The target is the penicillinase repressor from Oscillospiraceae.

Target sequence: MNTEHPRYFRLTKSENEIMELMWKEGHPLSRSEIIELTPERTWKPSSIHILLNSMLEKNAIEVAGFVQSTKNYARTFVPCVSSDAYAIMQIKSSPTFSQKSVPSLLTALVEEVTELDILGQLEDIIKTRKKEL

Starting nanobody (VHH), numbered sequentially along the chain: DVQLVESGGGLVQPGGSLRLSCAASGFTFGTYTMGWFRQAPGKEREFIGSIYAGGGNTFYAVSEKGRFTISRDNSKNTLYLQMNSLRPEDTAVYYCAATENIFRVREYDYWGQGTLVTVSS

Predicted structure:
Amino acid sequence: MNTEHPRYFRLTKSENEIMELMWKEGHPLSRSEIIELTPERTWKPSSIHILLNSMLEKNAIEVAGFVQSTKNYARTFVPCVSSDAYAIMQIKSSPTFSQKSVPSLLTALVEEVTELDILGQLEDIIKTRKKEL
Amino acid sequence: DVQLVESGGGLVQPGGSLRLSCAASGFTFGTYTMGWFRQAPGKEREFIGSIYAGGGNTFYAVSEKGRFTISRDNSKNTLYLQMNSLRPEDTAVYYCAATENIFRVREYDYWGQGTLVTVSS
Repeated sequence: MNTEHPRYFRLTKSENEIMELMWKEGHPLSRSEIIELTPERTWKPSSIHILLNSMLEKNAIEVAGFVQSTKNYARTFVPCVSSDAYAIMQIKSSPTFSQKSVPSLLTALVEEVTELDILGQLEDIIKTRKKEL
Repeated sequence: DVQLVESGGGLVQPGGSLRLSCAASGFTFGTYTMGWFRQAPGKEREFIGSIYAGGGNTFYAVSEKGRFTISRDNSKNTLYLQMNSLRPEDTAVYYCAATENIFRVREYDYWGQGTLVTVSS
């Protein structure tokens, strides 16, 4: 499989709060669970349907399944990308980003790495990419 | 070549536990997102959960609600599935899967052959 990616998107502040919850919880969430798990939310609970619909339209989330509620089934939602993938998406969608940006970005990140195994994994990534060219 | 080999399946009684392993080779294990799936006889393959590249953020299907735990040991190139409180409905062939595409959480490119778990008295 190639490194195909979804259409890039940008989250609003409220949408990002919901995505951060989803990444933290690590399982599909219904709208009522999202409300219950965000008591510190900056958005009104009555806005949840609008926010989730916007996130669905952006392909930021998808329906993962259904759970029974007291009357009907409620949809559950999952993120379509990991938090790391979203961070990379924001970097790559910047108008000033180019492949010439990569060495300085990697330098800053690698300086935080202290484990030799992780450095070894990075070396393998680079070697593999060079073979592909 | 990418290879994924599951092990640890077998017969277990209801309420029991099993730990499945998936030995991986042919790729840089720590940079891949790994997942577990299962397929019961006559049913479509079902997503159980995933553990993301790089760190152990995990994601689970709602139906498993705390009974299953996914973990990885990057030093041993091994993915694990700890299954507790097993039920007859958990009877299935269990597959591990891998993808290098960090933008997808539920699409996988490489698959193991599967290991059978039978939950029965």

Every structure and every change in binding described here is predicted, not measured.

## Variant 1: R106→N

The binder's R106, in CDR3, forms a salt bridge with the target's E62. R106→N seems to diminish predicted affinity sharply. The variant has no reliable modelled pose, so its contacts cannot be read. In this sequence context, the binder may depend on the salt bridge. The starting design stays.

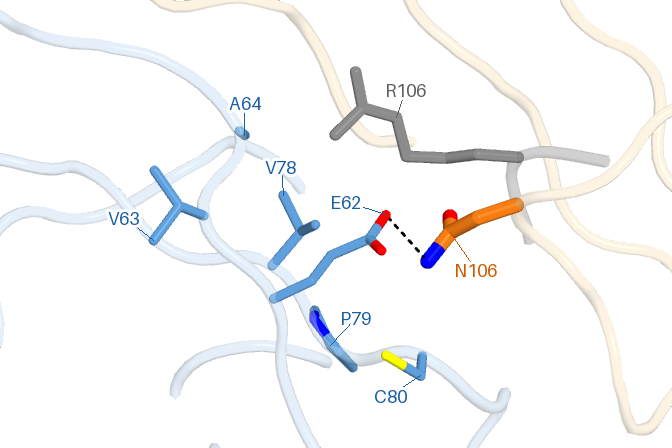
R106→N near target E62 and V78 to C80, with the old side chain gray, the new one orange and target residues blue. Only one of the repeated predictions is pictured each time, with dashes for its possible hydrogen bonds; the description keeps to bonds found in a majority of the models.

## Variant 2: V105→L

V105, also in CDR3, rests against the target's C80 and V81. In the model, the V105→L variant engages the target about as strongly as the starting design does. Leucine keeps the contact with C80 but not V81, so the extra carbon appears to buy nothing. Valine stays.

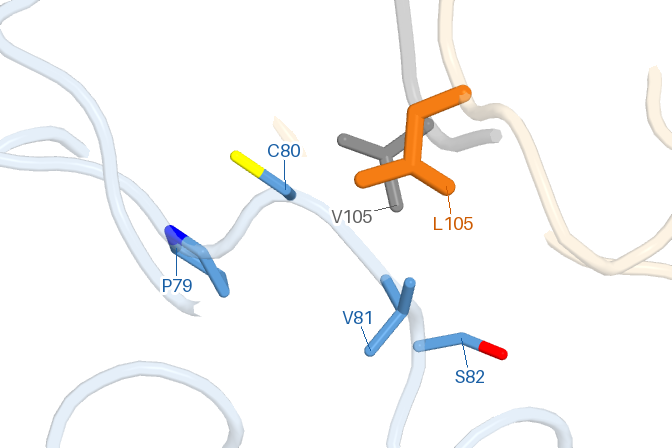
V105→L beside target P79, C80, V81 and S82.

## Variant 3: G55→D and T99→N

Neither G55 in CDR2 nor T99 in CDR3 has a steady contact with the target. With G55→D and T99→N present, the binder's hold is predicted to tighten.

N99 makes no lasting contact either, and D55 lies near the like charge of the target's D84, which is normally unfavorable. Elsewhere, binder F103 gains a contact with target I88, and binder R106 with target V78. The benefit may be indirect, perhaps through the shape of CDR3, but this comparison cannot separate the edits. Both are carried forward.

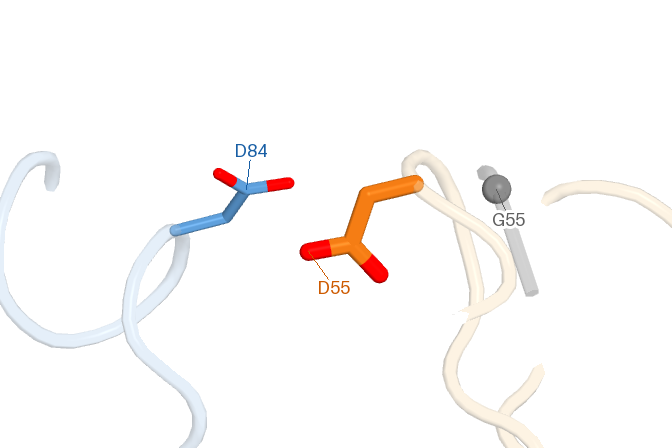
G55→D near target D84.

## Variant 4: T31→H and D55→R

T31 in CDR1 leans on the target's I125, while binder D55 sits close to target D84. Against the best design so far, the variant with T31→H and D55→R is computed to bind more weakly.

R55 makes a salt bridge with D84 and a hydrogen bond to target S83, but H31 loses touch with I125. That loss may outweigh the new polar contacts, although neither edit is tested alone. Both are dropped.

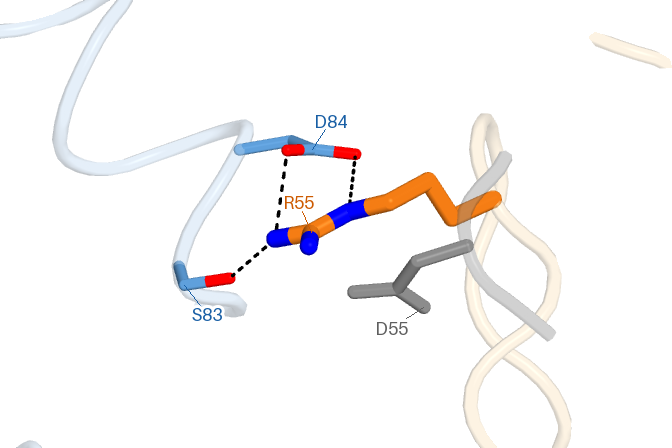
D55→R beside target S83 and D84.

## Variant 5: V105→L and E107→V

Binder V105 now has a backbone hydrogen bond to target C80, as well as packing against C80 and V81. E107 in CDR3 only grazes target N2. The pair V105→L and E107→V roughly matches the best design so far in predicted binding.

L105 keeps valine's contacts and adds target S82, while V107 has no steady partner. Binder T28 picks up target I125, and binder F59 loses target P79. These gains and losses may cancel, and neither edit is kept.

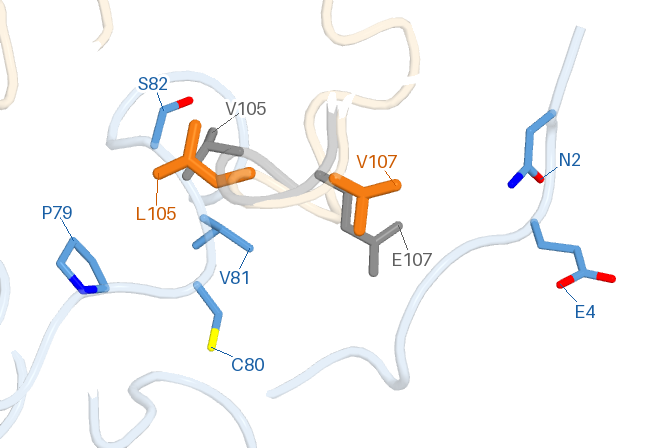
V105→L and E107→V with target N2, E4 and P79 to S82.

## Variant 6: N101→Y

N101 in CDR3 just brushes the target's P6. N101→Y appears to cut predicted affinity severely, and no dependable pose emerges. The ring may be too bulky here, or asparagine may help shape the loop, but there are no contacts to settle the question. Asparagine stays.

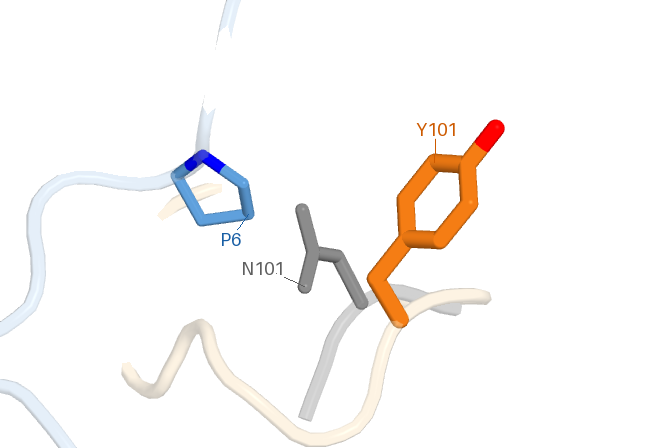
N101→Y near target P6.

## Variant 7: R106→N and E107→F

Binder R106 lies against the target's E62 and V78 and forms a salt bridge with E62, while binder E107 scarcely reaches target N2. The variant with R106→N and E107→F is expected to engage the target about as strongly as the best design so far.

This time N106 has a defined place, touching E62 and hydrogen bonding both to it and to the backbone of target P79. These bonds may stand in for the salt bridge. F107 finds no steady contact, and the pair is not kept.

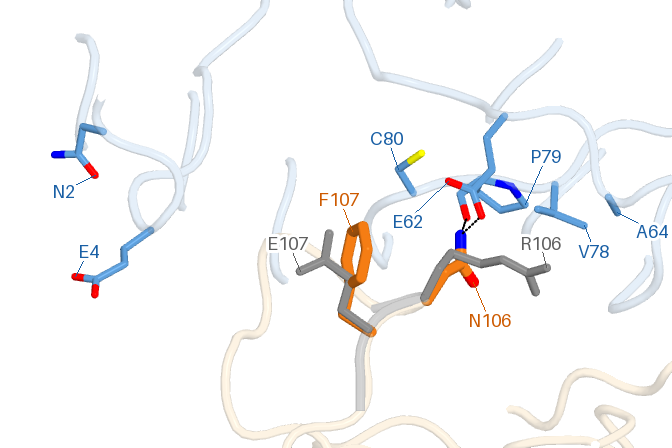
R106→N and E107→F with target N2, E4, E62, V78 and P79.

## Variant 8: D55→G

Binder D55 still sits by the negative charge of target D84. When D55→G restores the glycine, the modelled hold on the target stays about the same.

G55 has no steady contact. Binder T28 and N74 gain hydrogen bonds to target T128 and Q121, respectively, while binder F103 loses target I88. Since aspartate seems dispensable, T99→N is the likelier source of the gain in variant 3. The best design so far retains D55.

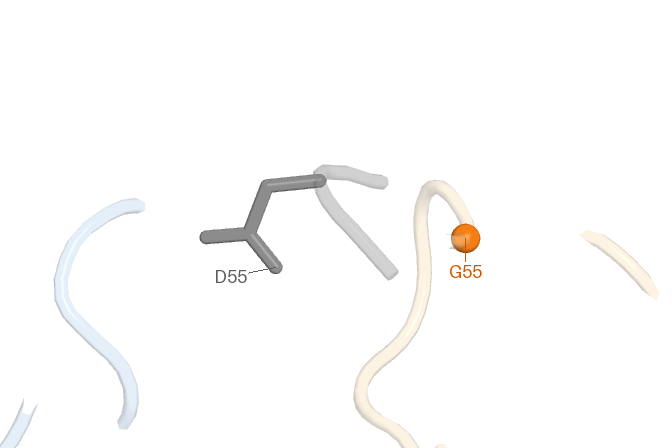
D55→G, with the old binder laid onto the new pose and no target residue close enough to draw.

## Variant 9: A53→Y

A53 in CDR2 makes only glancing contact with the target's D84. Compared with the best design so far, the A53→Y variant is predicted to bind more weakly. Tyrosine packs against target D84 and I88, so the added contacts do not explain the decline. Fitting a large ring beside a charged group may cost more than it returns. Alanine stays.

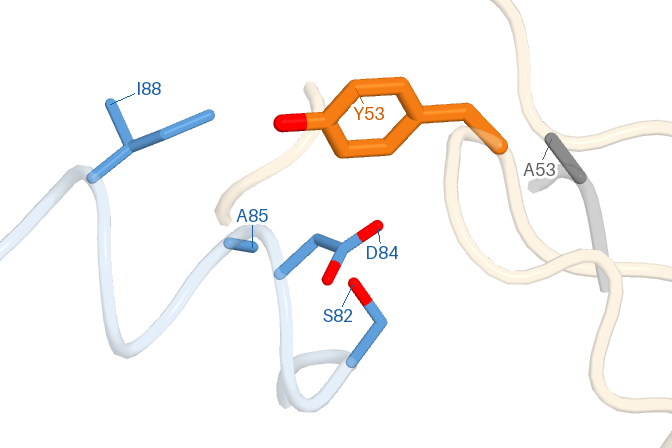
A53→Y beside target S82, D84, A85 and I88.

## Variant 10: R106→N

Binder R106 still pairs its charge with target E62 and touches V78. Made alone in the design carrying D55 and N99, R106→N outperforms the best design so far in predicted binding.

N106 again packs against E62 and hydrogen bonds to it and to the backbone of target P79, although binder F103 loses target I88. The same edit fares very badly in variant 1, which suggests that the short amide helps only when the rest of the binder positions it well. The comparison with variant 7 also suggests that E107→F offsets the benefit. R106→N is carried forward.

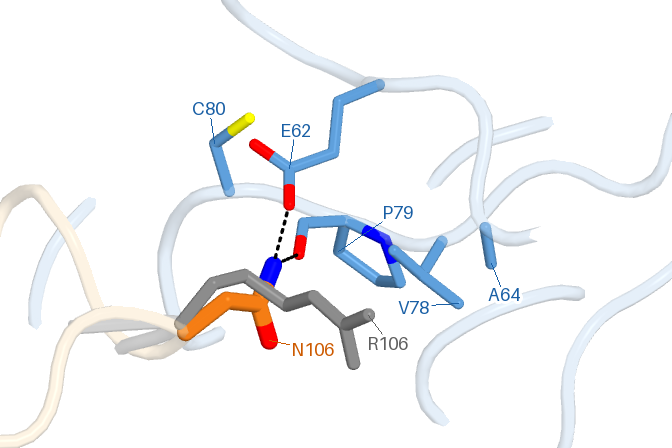
R106→N among target E62, A64, V78, P79 and C80.

## Variant 11: G30→L and V105→M

G30 in CDR1 hardly touches target Q121. Binder V105 rests on target C80 and V81, with its backbone bonded to that of C80. Together, G30→L and V105→M seem to enhance predicted affinity.

L30 now packs against Q121. M105 keeps the backbone bond and spreads along target P79, C80, V81 and S82, a stretch that its long, flexible side chain plausibly follows better than valine can. Either edit or both could supply the gain, and both are carried forward.

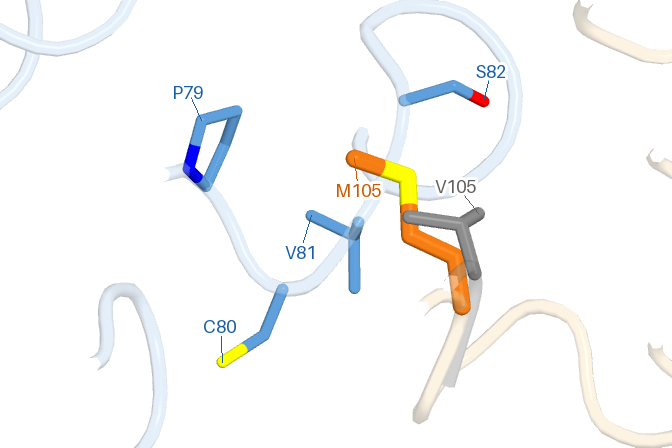
V105→M along target P79, C80, V81 and S82.

## Variant 12: M105→D

Binder M105 covers the target from P79 to S82. The M105→D variant is computed to engage the target far less strongly than the best design so far, and it yields no trustworthy pose. Valine, leucine and methionine are all accommodated here, so the likely problem is a charge placed where nonpolar packing is needed. Methionine stays.

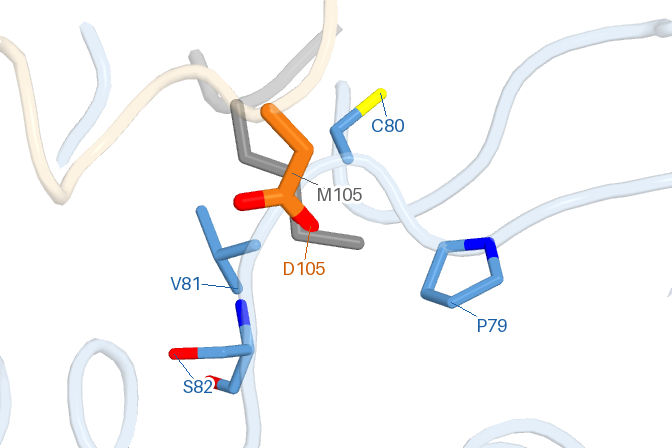
M105→D near target P79 to S82.

## Variant 13: T28→R and F103→W

T28 in CDR1 touches target I125, and F103 in CDR3 nestles among target P6, Y8, A85, I88 and M89. With T28→R and F103→W present, the binder's hold is expected to remain much the same.

R28 trades I125 for packing against target T128 and a salt bridge with target E132. W103 keeps the phenylalanine's partners and adds target H5. This largely nonpolar patch appears to accept either aromatic ring, but the pair offers no clear advantage and is not kept.

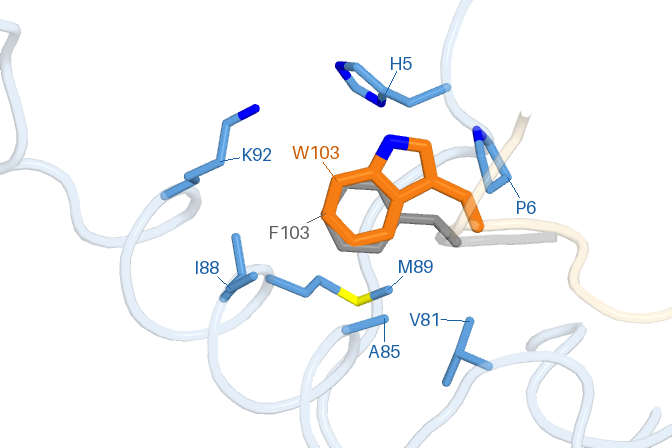
F103→W among target H5, P6, A85, I88 and M89.

## Variant 14: L30→P and N106→D

Binder L30 lies against target Q121, and binder N106 hydrogen bonds to target E62 and the P79 backbone. Set against the best design so far, the variant with L30→P and N106→D is predicted to bind far more weakly.

It cannot be placed on the target with confidence. Aspartate would bring a like charge toward E62 and lacks the amide's hydrogen bond donor, while proline could distort CDR1. Either might be responsible, and both edits are dropped.

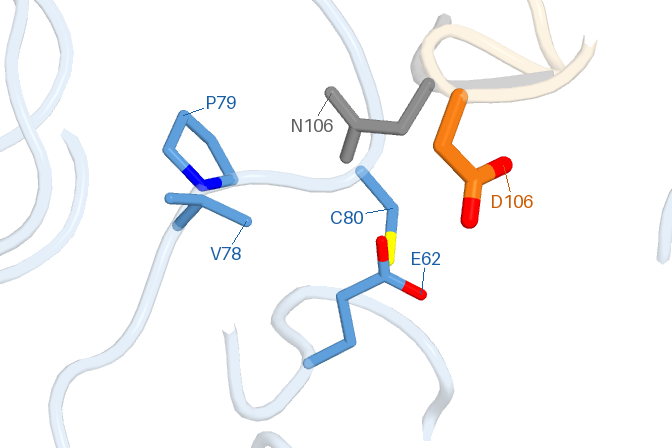
N106→D near target E62, V78, P79 and C80.

## Variant 15: T58→Q and F103→M

T58 in CDR2 lightly touches target G26, while binder F103 fills the patch formed by target P6, Y8, A85, I88 and M89. The pair T58→Q and F103→M falls far short of the best design so far in predicted binding.

Q58 still only skims G26. M103 keeps Y8, A85 and M89 but loses P6 and I88, and binder M105 loses target S82. The thinner packing points to the missing aromatic ring, though a cost from T58→Q cannot be excluded. Neither edit is kept.

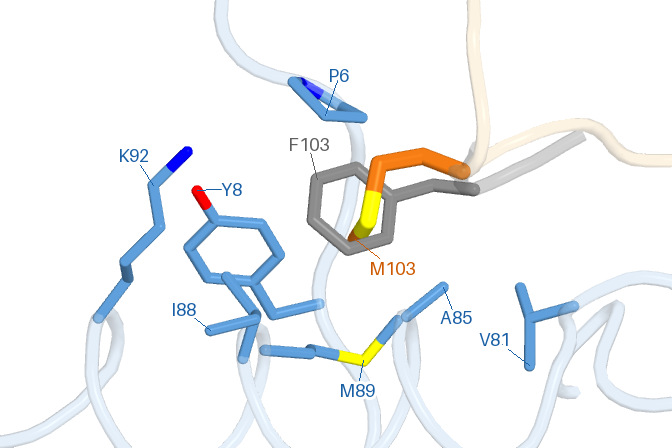
F103→M among target P6, Y8, A85, I88 and M89.

## The best design and what the target favors

The best design overall is variant 11, which carries G30→L, G55→D, T99→N, V105→M and R106→N. It is predicted to bind far better than the starting design, and its interface is modelled with confidence.

Final sequence: DVQLVESGGGLVQPGGSLRLSCAASGFTFLTYTMGWFRQAPGKEREFIGSIYAGDGNTFYAVSEKGRFTISRDNSKNTLYLQMNSLRPEDTAVYYCAANENIFRMNEYDYWGQGTLVTVSS

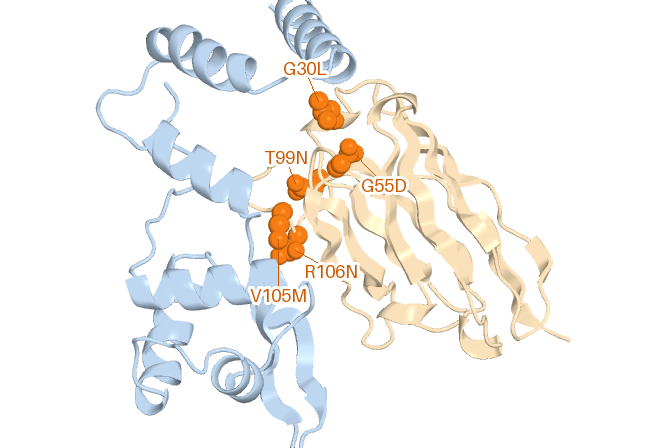
The whole final complex, with the target pale blue, the binder pale orange and the side chains that differ from the start as orange spheres.

The predictions favor a binder anchored by CDR3. Position 103 suits an aromatic ring against the target's P6, Y8 and helical A85, I88 and M89, with binder I102 alongside on A85. Position 105 suits a nonpolar side chain along target P79 to S82, methionine in the best design, with a backbone bond to C80. Position 106 suits a hydrogen bond donor for target E62: arginine in the starting context, asparagine once D55 and N99 are present. N99 probably helps without steadily touching the target.

Around this core, the binder's T28, L30 and T31 pack against the target helix bearing Q121 and I125. Binder Y52 meets target S82, binder F59 covers target G26 to P28, V78 and P79, and the backbone of binder Y60 bonds to target G26. These three aromatic positions are never varied, so their preferences are untested.

The predictions argue against aspartate at binder position 105 and tyrosine at 53 or 101. Paired edits cast less certain doubt on proline at 30, histidine at 31, methionine at 103, aspartate at 106 and phenylalanine at 107. An added contact or salt bridge does not by itself ensure tighter predicted binding, and an edit that fares badly in one context can be worth trying again in another.